Engineer: This site has a histidine wedged between two arginines in the sequence. What surrounds it, and how does the binder approach it?

The target is a ChlI/MoxR AAA lid domain-containing protein from Chloroflexota: MPFPPEGDLLEIARRTTGESTPQLKSVADAGAILAAQRTAREVPIAEHVLRYAARLVSATHPDRTELDSVRRYVRWGASPRGLQALVLGGKVRALLEGRYNVAFDDLNAIAQPALRHRIFLQFEAEADGITADRIISEILEHTSKEPANK

The starting binder is a 91-residue minibinder: HEDEDEDEDEEELIMLMSMMNDFEESVEAFKENGSEDPKTRKEELLKIIVLFLDLADELLEAPEEGRLVEVVQELFERMIELAKEVFRILS

Analyst: That is target H117, between R116 and R118, and the binder's first helix meets it through S18, M19 and D22. The second helix lays hydrophobic side chains against target I33, L96, I110 and P113, while its acidic residues pair with target R41, R81 and R118. Every structure here is a model, and every binding outcome comes from a calculation on the interface rather than a measurement.

Engineer: What do E10V and E61M do to the starting binder?

Analyst: Predicted binding is weaker, so the start remains the working design. Binder E10 has no lasting contact, and E61 only grazes target R81. Losing an acid near that arginine may matter, but the variant's placement is too uncertain to tell.

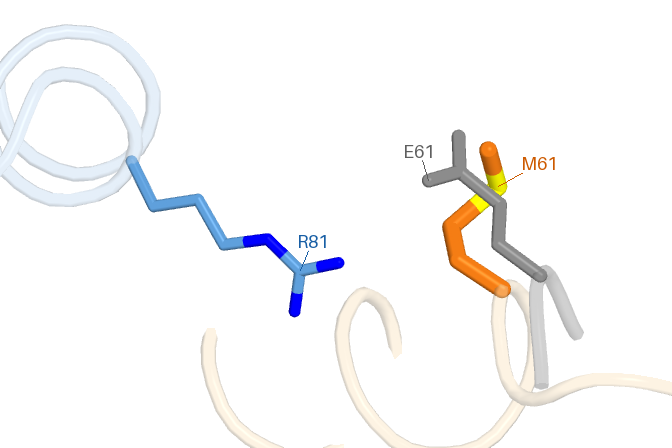
E61M near target R81, with the old side chain gray, the new one orange and target residues blue. Only one of the repeated predictions is pictured each time, with dashes for its possible hydrogen bonds; the text follows the consensus of the predictions, so the two can differ.

Engineer: How about E11K with L53F?

Analyst: This variant is predicted to bind better and becomes the working design. Position 11 rests against target W76 with either charge. In the second helix, L53 meets only target Q37, whereas F53 keeps that backbone hydrogen bond and also reaches L9, A36 and V92 as the binder shifts. The ring plausibly fills a hydrophobic hollow, though its effect isn't isolated.

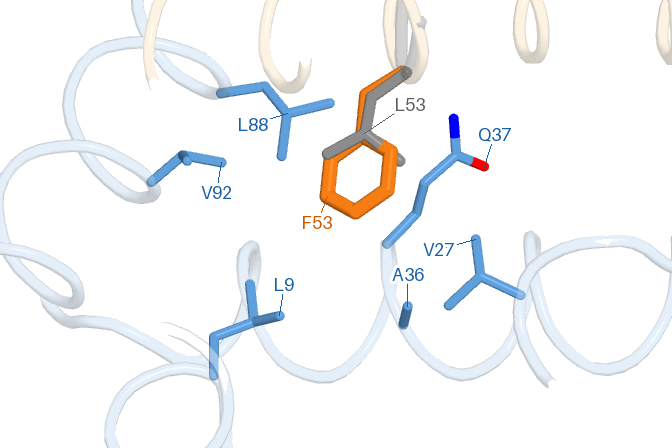
L53F among target L9, A36, Q37 and V92, with the old binder laid onto the new pose.

Engineer: And M19T with K84L?

Analyst: The pair is predicted to weaken binding sharply and is dropped. Binder M19 lies against target H117, while K84 in the third helix has no regular partner. Threonine may be too short to cover the histidine, but the model cannot place this variant reliably.

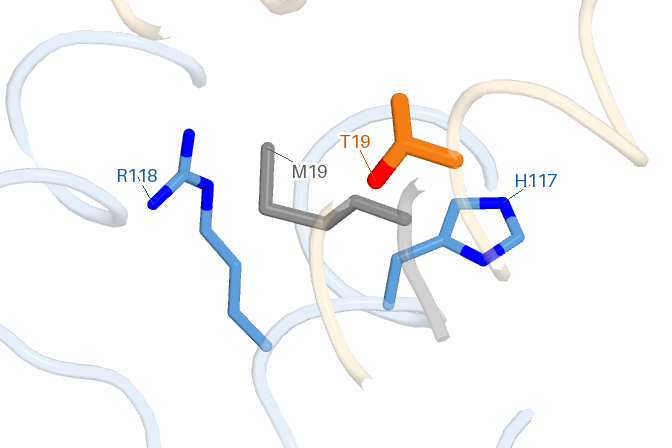
M19T beside target H117 and R118.

Engineer: What happens with D7I and F87L?

Analyst: They come out ahead in the prediction, and both are kept. Binder I7 brushes target W76, where aspartate had no contact, while L87 gives up the phenylalanine's contact with target L24. The binder moves, bringing its I49 against target V92. The gain may lie in that repositioning.

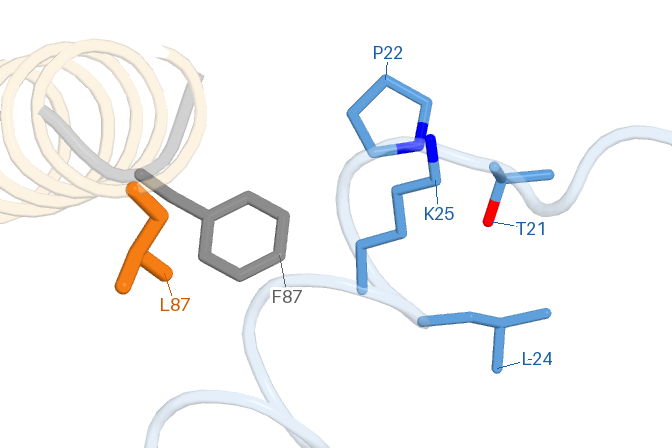
F87L near target T21, P22, L24 and K25.

Engineer: What about K42R and I49A in the second helix?

Analyst: Predicted binding is much weaker, so neither is taken up. Binder R42 preserves lysine's hydrogen bond to the backbone of target L96, but loses the packing there and the salt bridge to E97. A49 no longer reaches target V92, probably leaving a hydrophobic gap. Either loss could contribute.

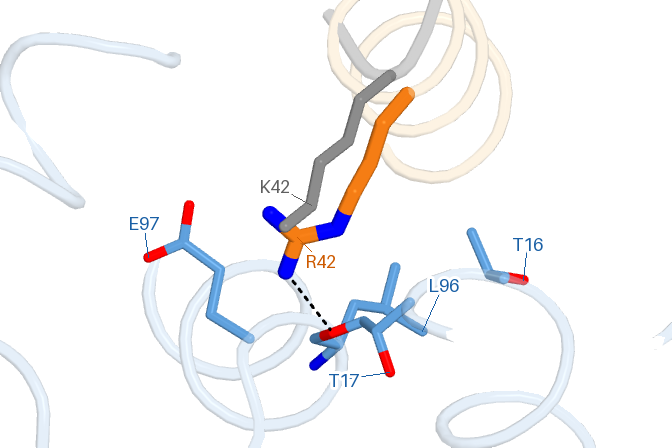
K42R near target L96 and E97, with the old binder laid onto the new pose.

Engineer: How do S18E and E58Y fare?

Analyst: They are computed to be strongly unfavorable and are set aside. Binder E18 still touches target H117 but lacks serine's hydrogen bond. Y58 leans on target R81, replacing glutamate's salt bridges to R81 and R118. A neutral ring seems a poor substitute for an acid between these arginines.

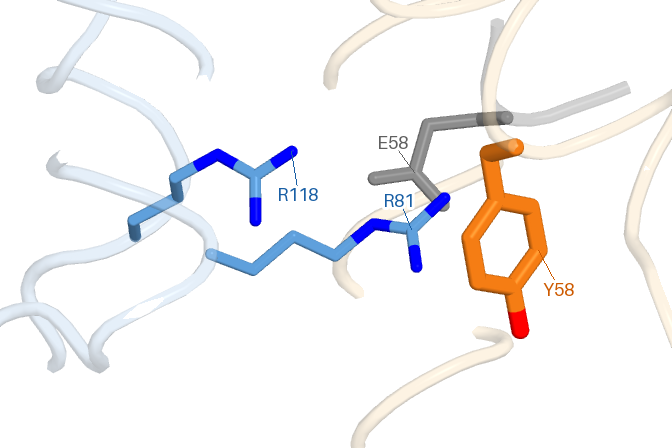
E58Y beside target R81 and R118.

Engineer: And K47A, A56P and K84R together?

Analyst: The variant falls far behind in the prediction and is discarded. Beforehand, binder K47 and K84 sit near like charges, target R116 and K25, and A56 touches target I33. The new arrangement is unreliable, but proline lacks the backbone hydrogen a helix needs and may distort the second helix.

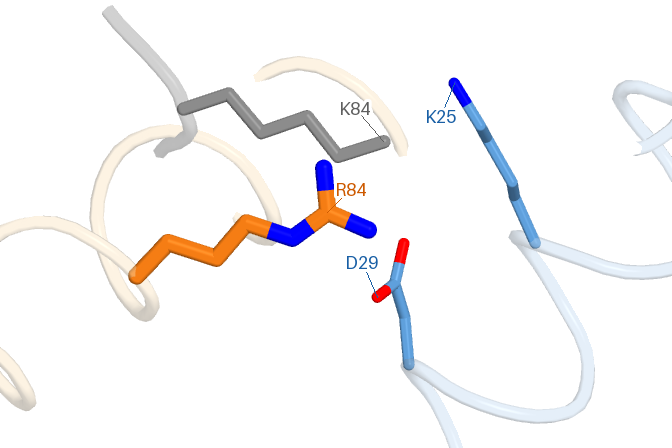
K84R near target K25 and D29, with the variant laid onto the earlier design's pose.

Engineer: What do I49L and A56K give?

Analyst: They are predicted to strengthen binding and join the working design. Binder L49 maintains isoleucine's contact with target V92. K56 trades alanine's contact with target I33 for one with L34 and a hydrogen bond to Q37. That longer reach may outweigh its closeness to the positive target R41.

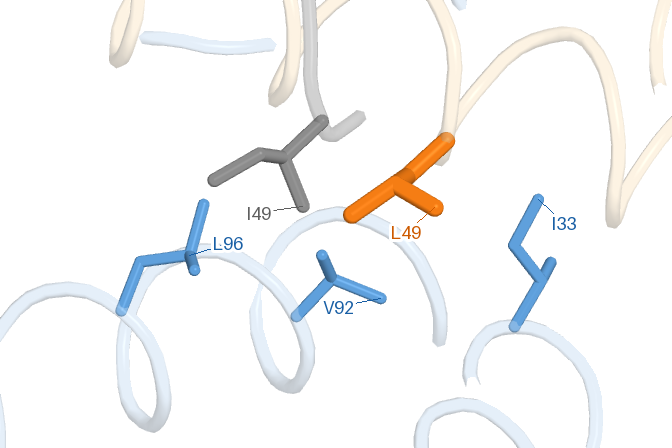
I49L among target I33, V92 and L96.

Engineer: What about L49F, F53L and E58D?

Analyst: This variant is predicted to bind much worse and is not kept. Binder F49 adds target I33 and A36 to its V92 contact, but L53 loses all of those, retaining Q37 and L88. D58 keeps the salt bridges. The binder shifts, separating its M15 from target H117 and its V50 from I110, so the ring appears better placed at 53.

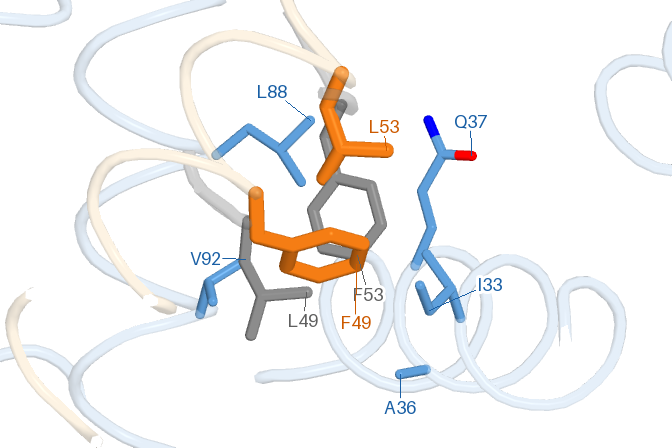
F53L and L49F among target I33, A36, Q37, L88 and V92.

Engineer: How does the design respond to E44I, D57P and E58S?

Analyst: Predicted binding is weaker, and the working design stands. Position 44 makes no lasting contact either way. Binder P57 loses the salt bridge to target R41, and S58 offers a hydrogen bond to R118 in place of bridges to R81 and R118. Binder K56 also releases target Q37. Lost charge pairing and helix strain are both plausible causes.

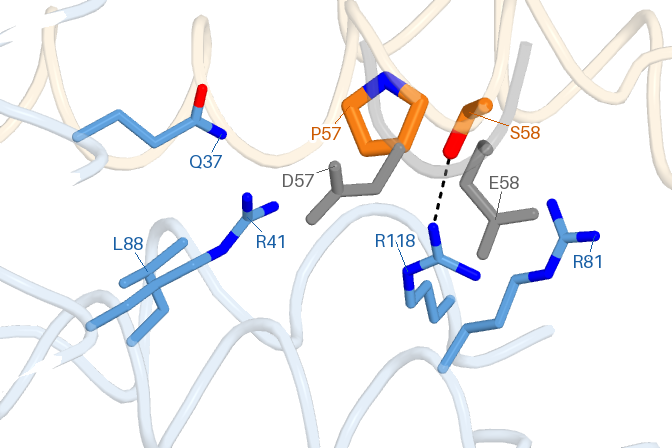
E58S and D57P near target Q37, R41, R81 and R118.

Engineer: And L46I with D57G?

Analyst: Predicted binding is essentially unchanged, and neither is adopted here. Binder I46 keeps target R93 and L96 but loses V92 and I110. G57 exchanges the R41 salt bridge for a backbone hydrogen bond to target R81. That bridge looks dispensable, unless the changes offset each other.

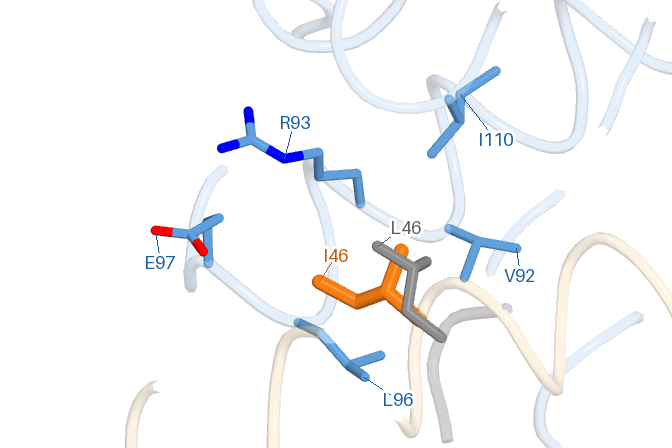
L46I among target V92, R93, L96 and I110.

Engineer: What do M19Q and L49Y do?

Analyst: They come out far behind in the prediction and are left out. Binder Q19 still meets target H117, Y49 adds L96 to its V92 contact, and F53 loses target A36. Those contacts hardly explain so large a drop. Polar groups may fit poorly where methionine and leucine sat.

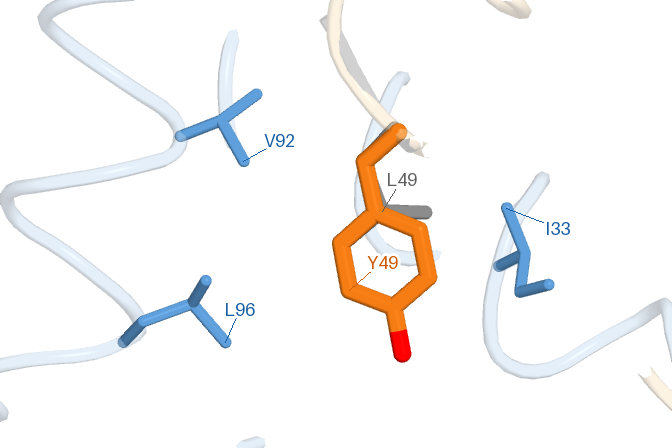
L49Y among target I33, V92 and L96.

Engineer: What about S18R, K42R and Q73K?

Analyst: The combination is computed to be favorable and carries forward. Where serine met only target H117, binder R18 lies along H117 and F120 and hydrogen bonds to the I119 backbone. Binder D54 gains a hydrogen bond to H117 as D22 lets go. R42 keeps only its packing against target L96, and position 73 stays clear of the target, making R18 the likeliest contributor.

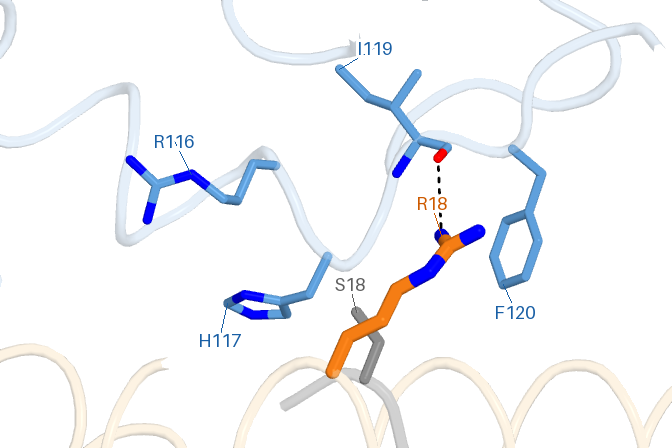
S18R beside target R116, H117, I119 and F120.

Engineer: And D5E, D54N and D57G?

Analyst: Predicted binding is stronger, and all three enter the working design. Position 5 remains out of contact. Binder N54 gives up aspartate's bridges to target R81 and R118 and its bond to H117, instead hydrogen bonding to R118 and the backbone of P113 and A114. An amide can donate to backbone carbonyls, which a carboxylate cannot. G57 abandons target Q37, R41 and R81, yet the binder may be better seated: its R18 and D22 gain hydrogen bonds to H117, and M19 reaches R118.

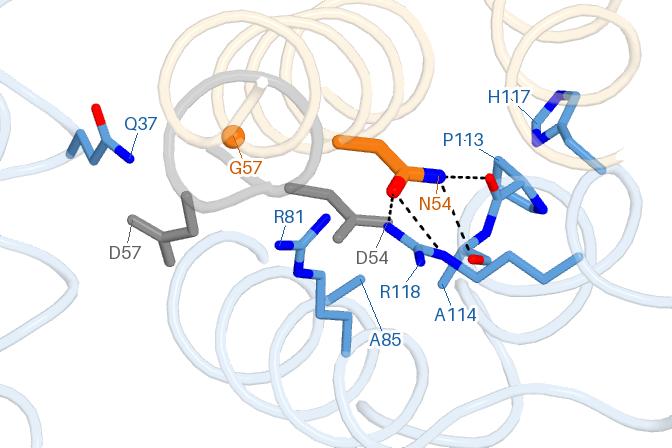
D54N and D57G near target Q37, R81, P113, A114, H117 and R118.

Engineer: How do M19S and R42V turn out?

Analyst: They are predicted to weaken binding greatly and are dropped. Binder M19 covers target H117 and R118, and R42 lies on L96. Shortening both may strip away that packing, though no dependable complex emerges. Every variant replacing M19 has fared badly, always with another substitution alongside.

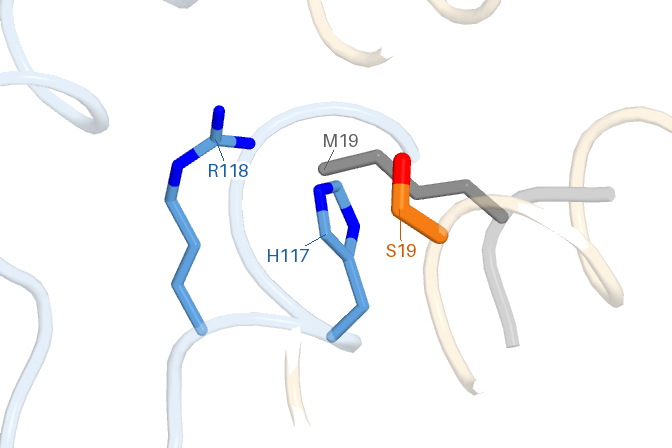
M19S beside target H117 and R118.

Engineer: What about E58K, E61F and E81K?

Analyst: The variant is predicted to bind far worse, so the working design stays. Binder E58 bridges target R81 and R118, E61 rests on R81, and binder E81 has no regular contact. The new placement is uncertain, but lysine at 58 would presumably turn attraction into repulsion.

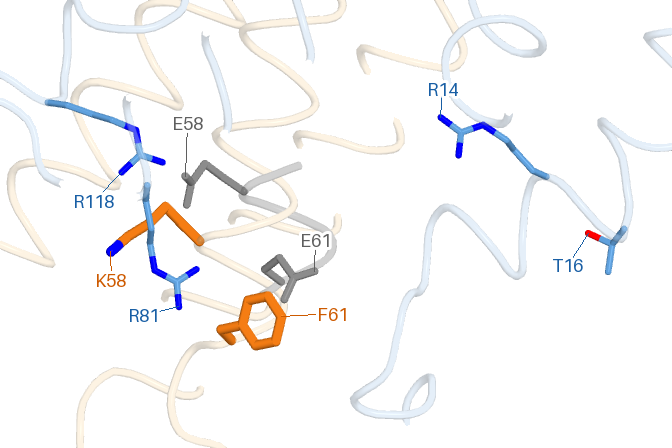
E58K and E61F near target R81 and R118.

Engineer: And K84E with L87A in the third helix?

Analyst: The prediction is about level, and they are not adopted. Binder E84 skims target A30, where lysine had no contact, and position 87 moves from target I33 to D29. Binder R18 loses its bond to the H117 backbone. This edge of the interface seems tolerant.

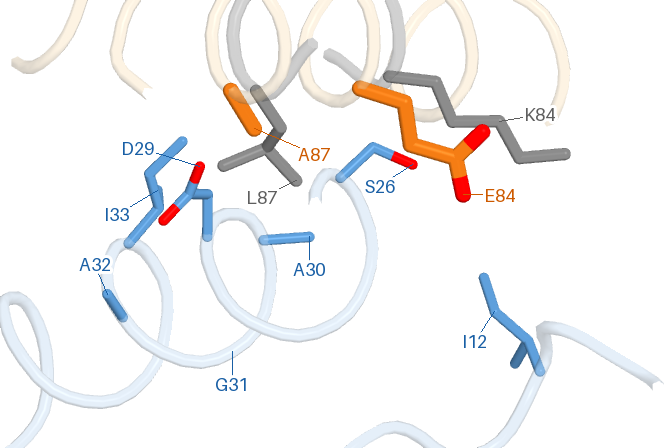
L87A and K84E near target D29, A30 and I33.

Engineer: What about K47T with K84E?

Analyst: Predicted binding hardly changes, and the working design is retained. Neither position holds a lasting contact before or after, which may explain the indifference. Binder R18 again loses its bond to the target H117 backbone, without evident cost.

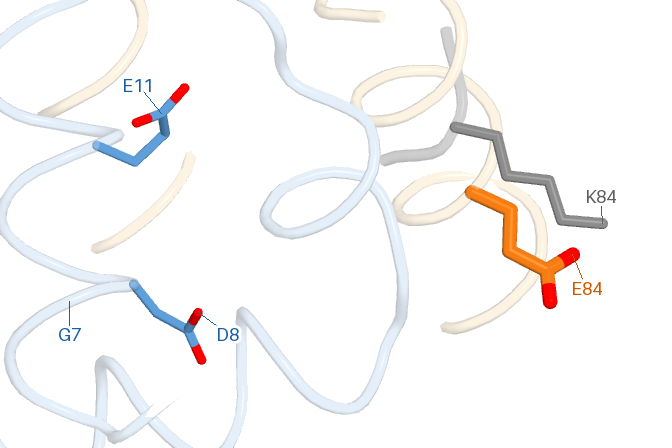
K84E with target G7, D8 and E11.

Engineer: Which design is best overall?

Analyst: The one carrying D5E, D7I, E11K, S18R, K42R, I49L, L53F, D54N, A56K, D57G, Q73K and F87L. It is predicted to bind far better than the start, with a confidently modelled interface.

Its sequence is: HEDEEEIEDEKELIMLMRMMNDFEESVEAFKENGSEDPKTRREELLKILVLFFNLKGELLEAPEEGRLVEVVKELFERMIELAKEVLRILS

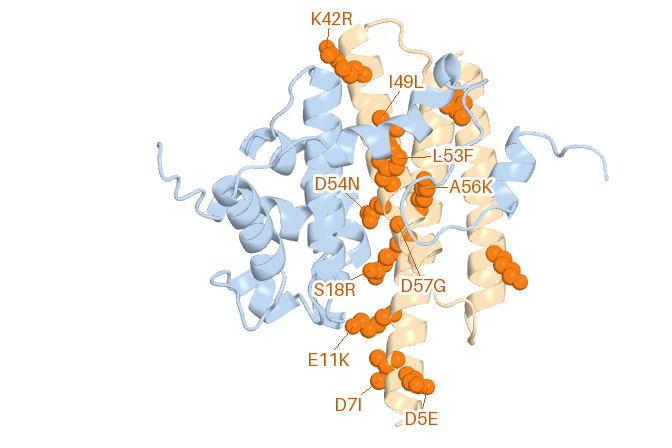
The whole final complex, with the target pale blue, the binder pale orange and side chains that differ from the start as orange spheres.

Engineer: So what does this target want from a binder?

Analyst: Since substitutions came in groups, the preferences are inferred. On the first helix, the predictions favor long side chains around target H117: methionine at 19, and arginine at 18 reaching I119 and F120. Binder D22 pairs with target R116, while I7 and K11 lie against W76.

On the second helix, they favor a hydrophobic face over target V92, L96, I110 and P113, with leucine or isoleucine at 46, leucine at 49, valine at 50 and phenylalanine at 53. Beside it they favor asparagine at 54 for the target backbone, lysine at 56 for Q37, and an acid at 58 for R81 and R118. Position 57 can do without its acid.

The predictions argue against short or polar replacements at 19, alanine or aromatic rings at 49, proline at 56 or 57, and a neutral or positive side chain at 58.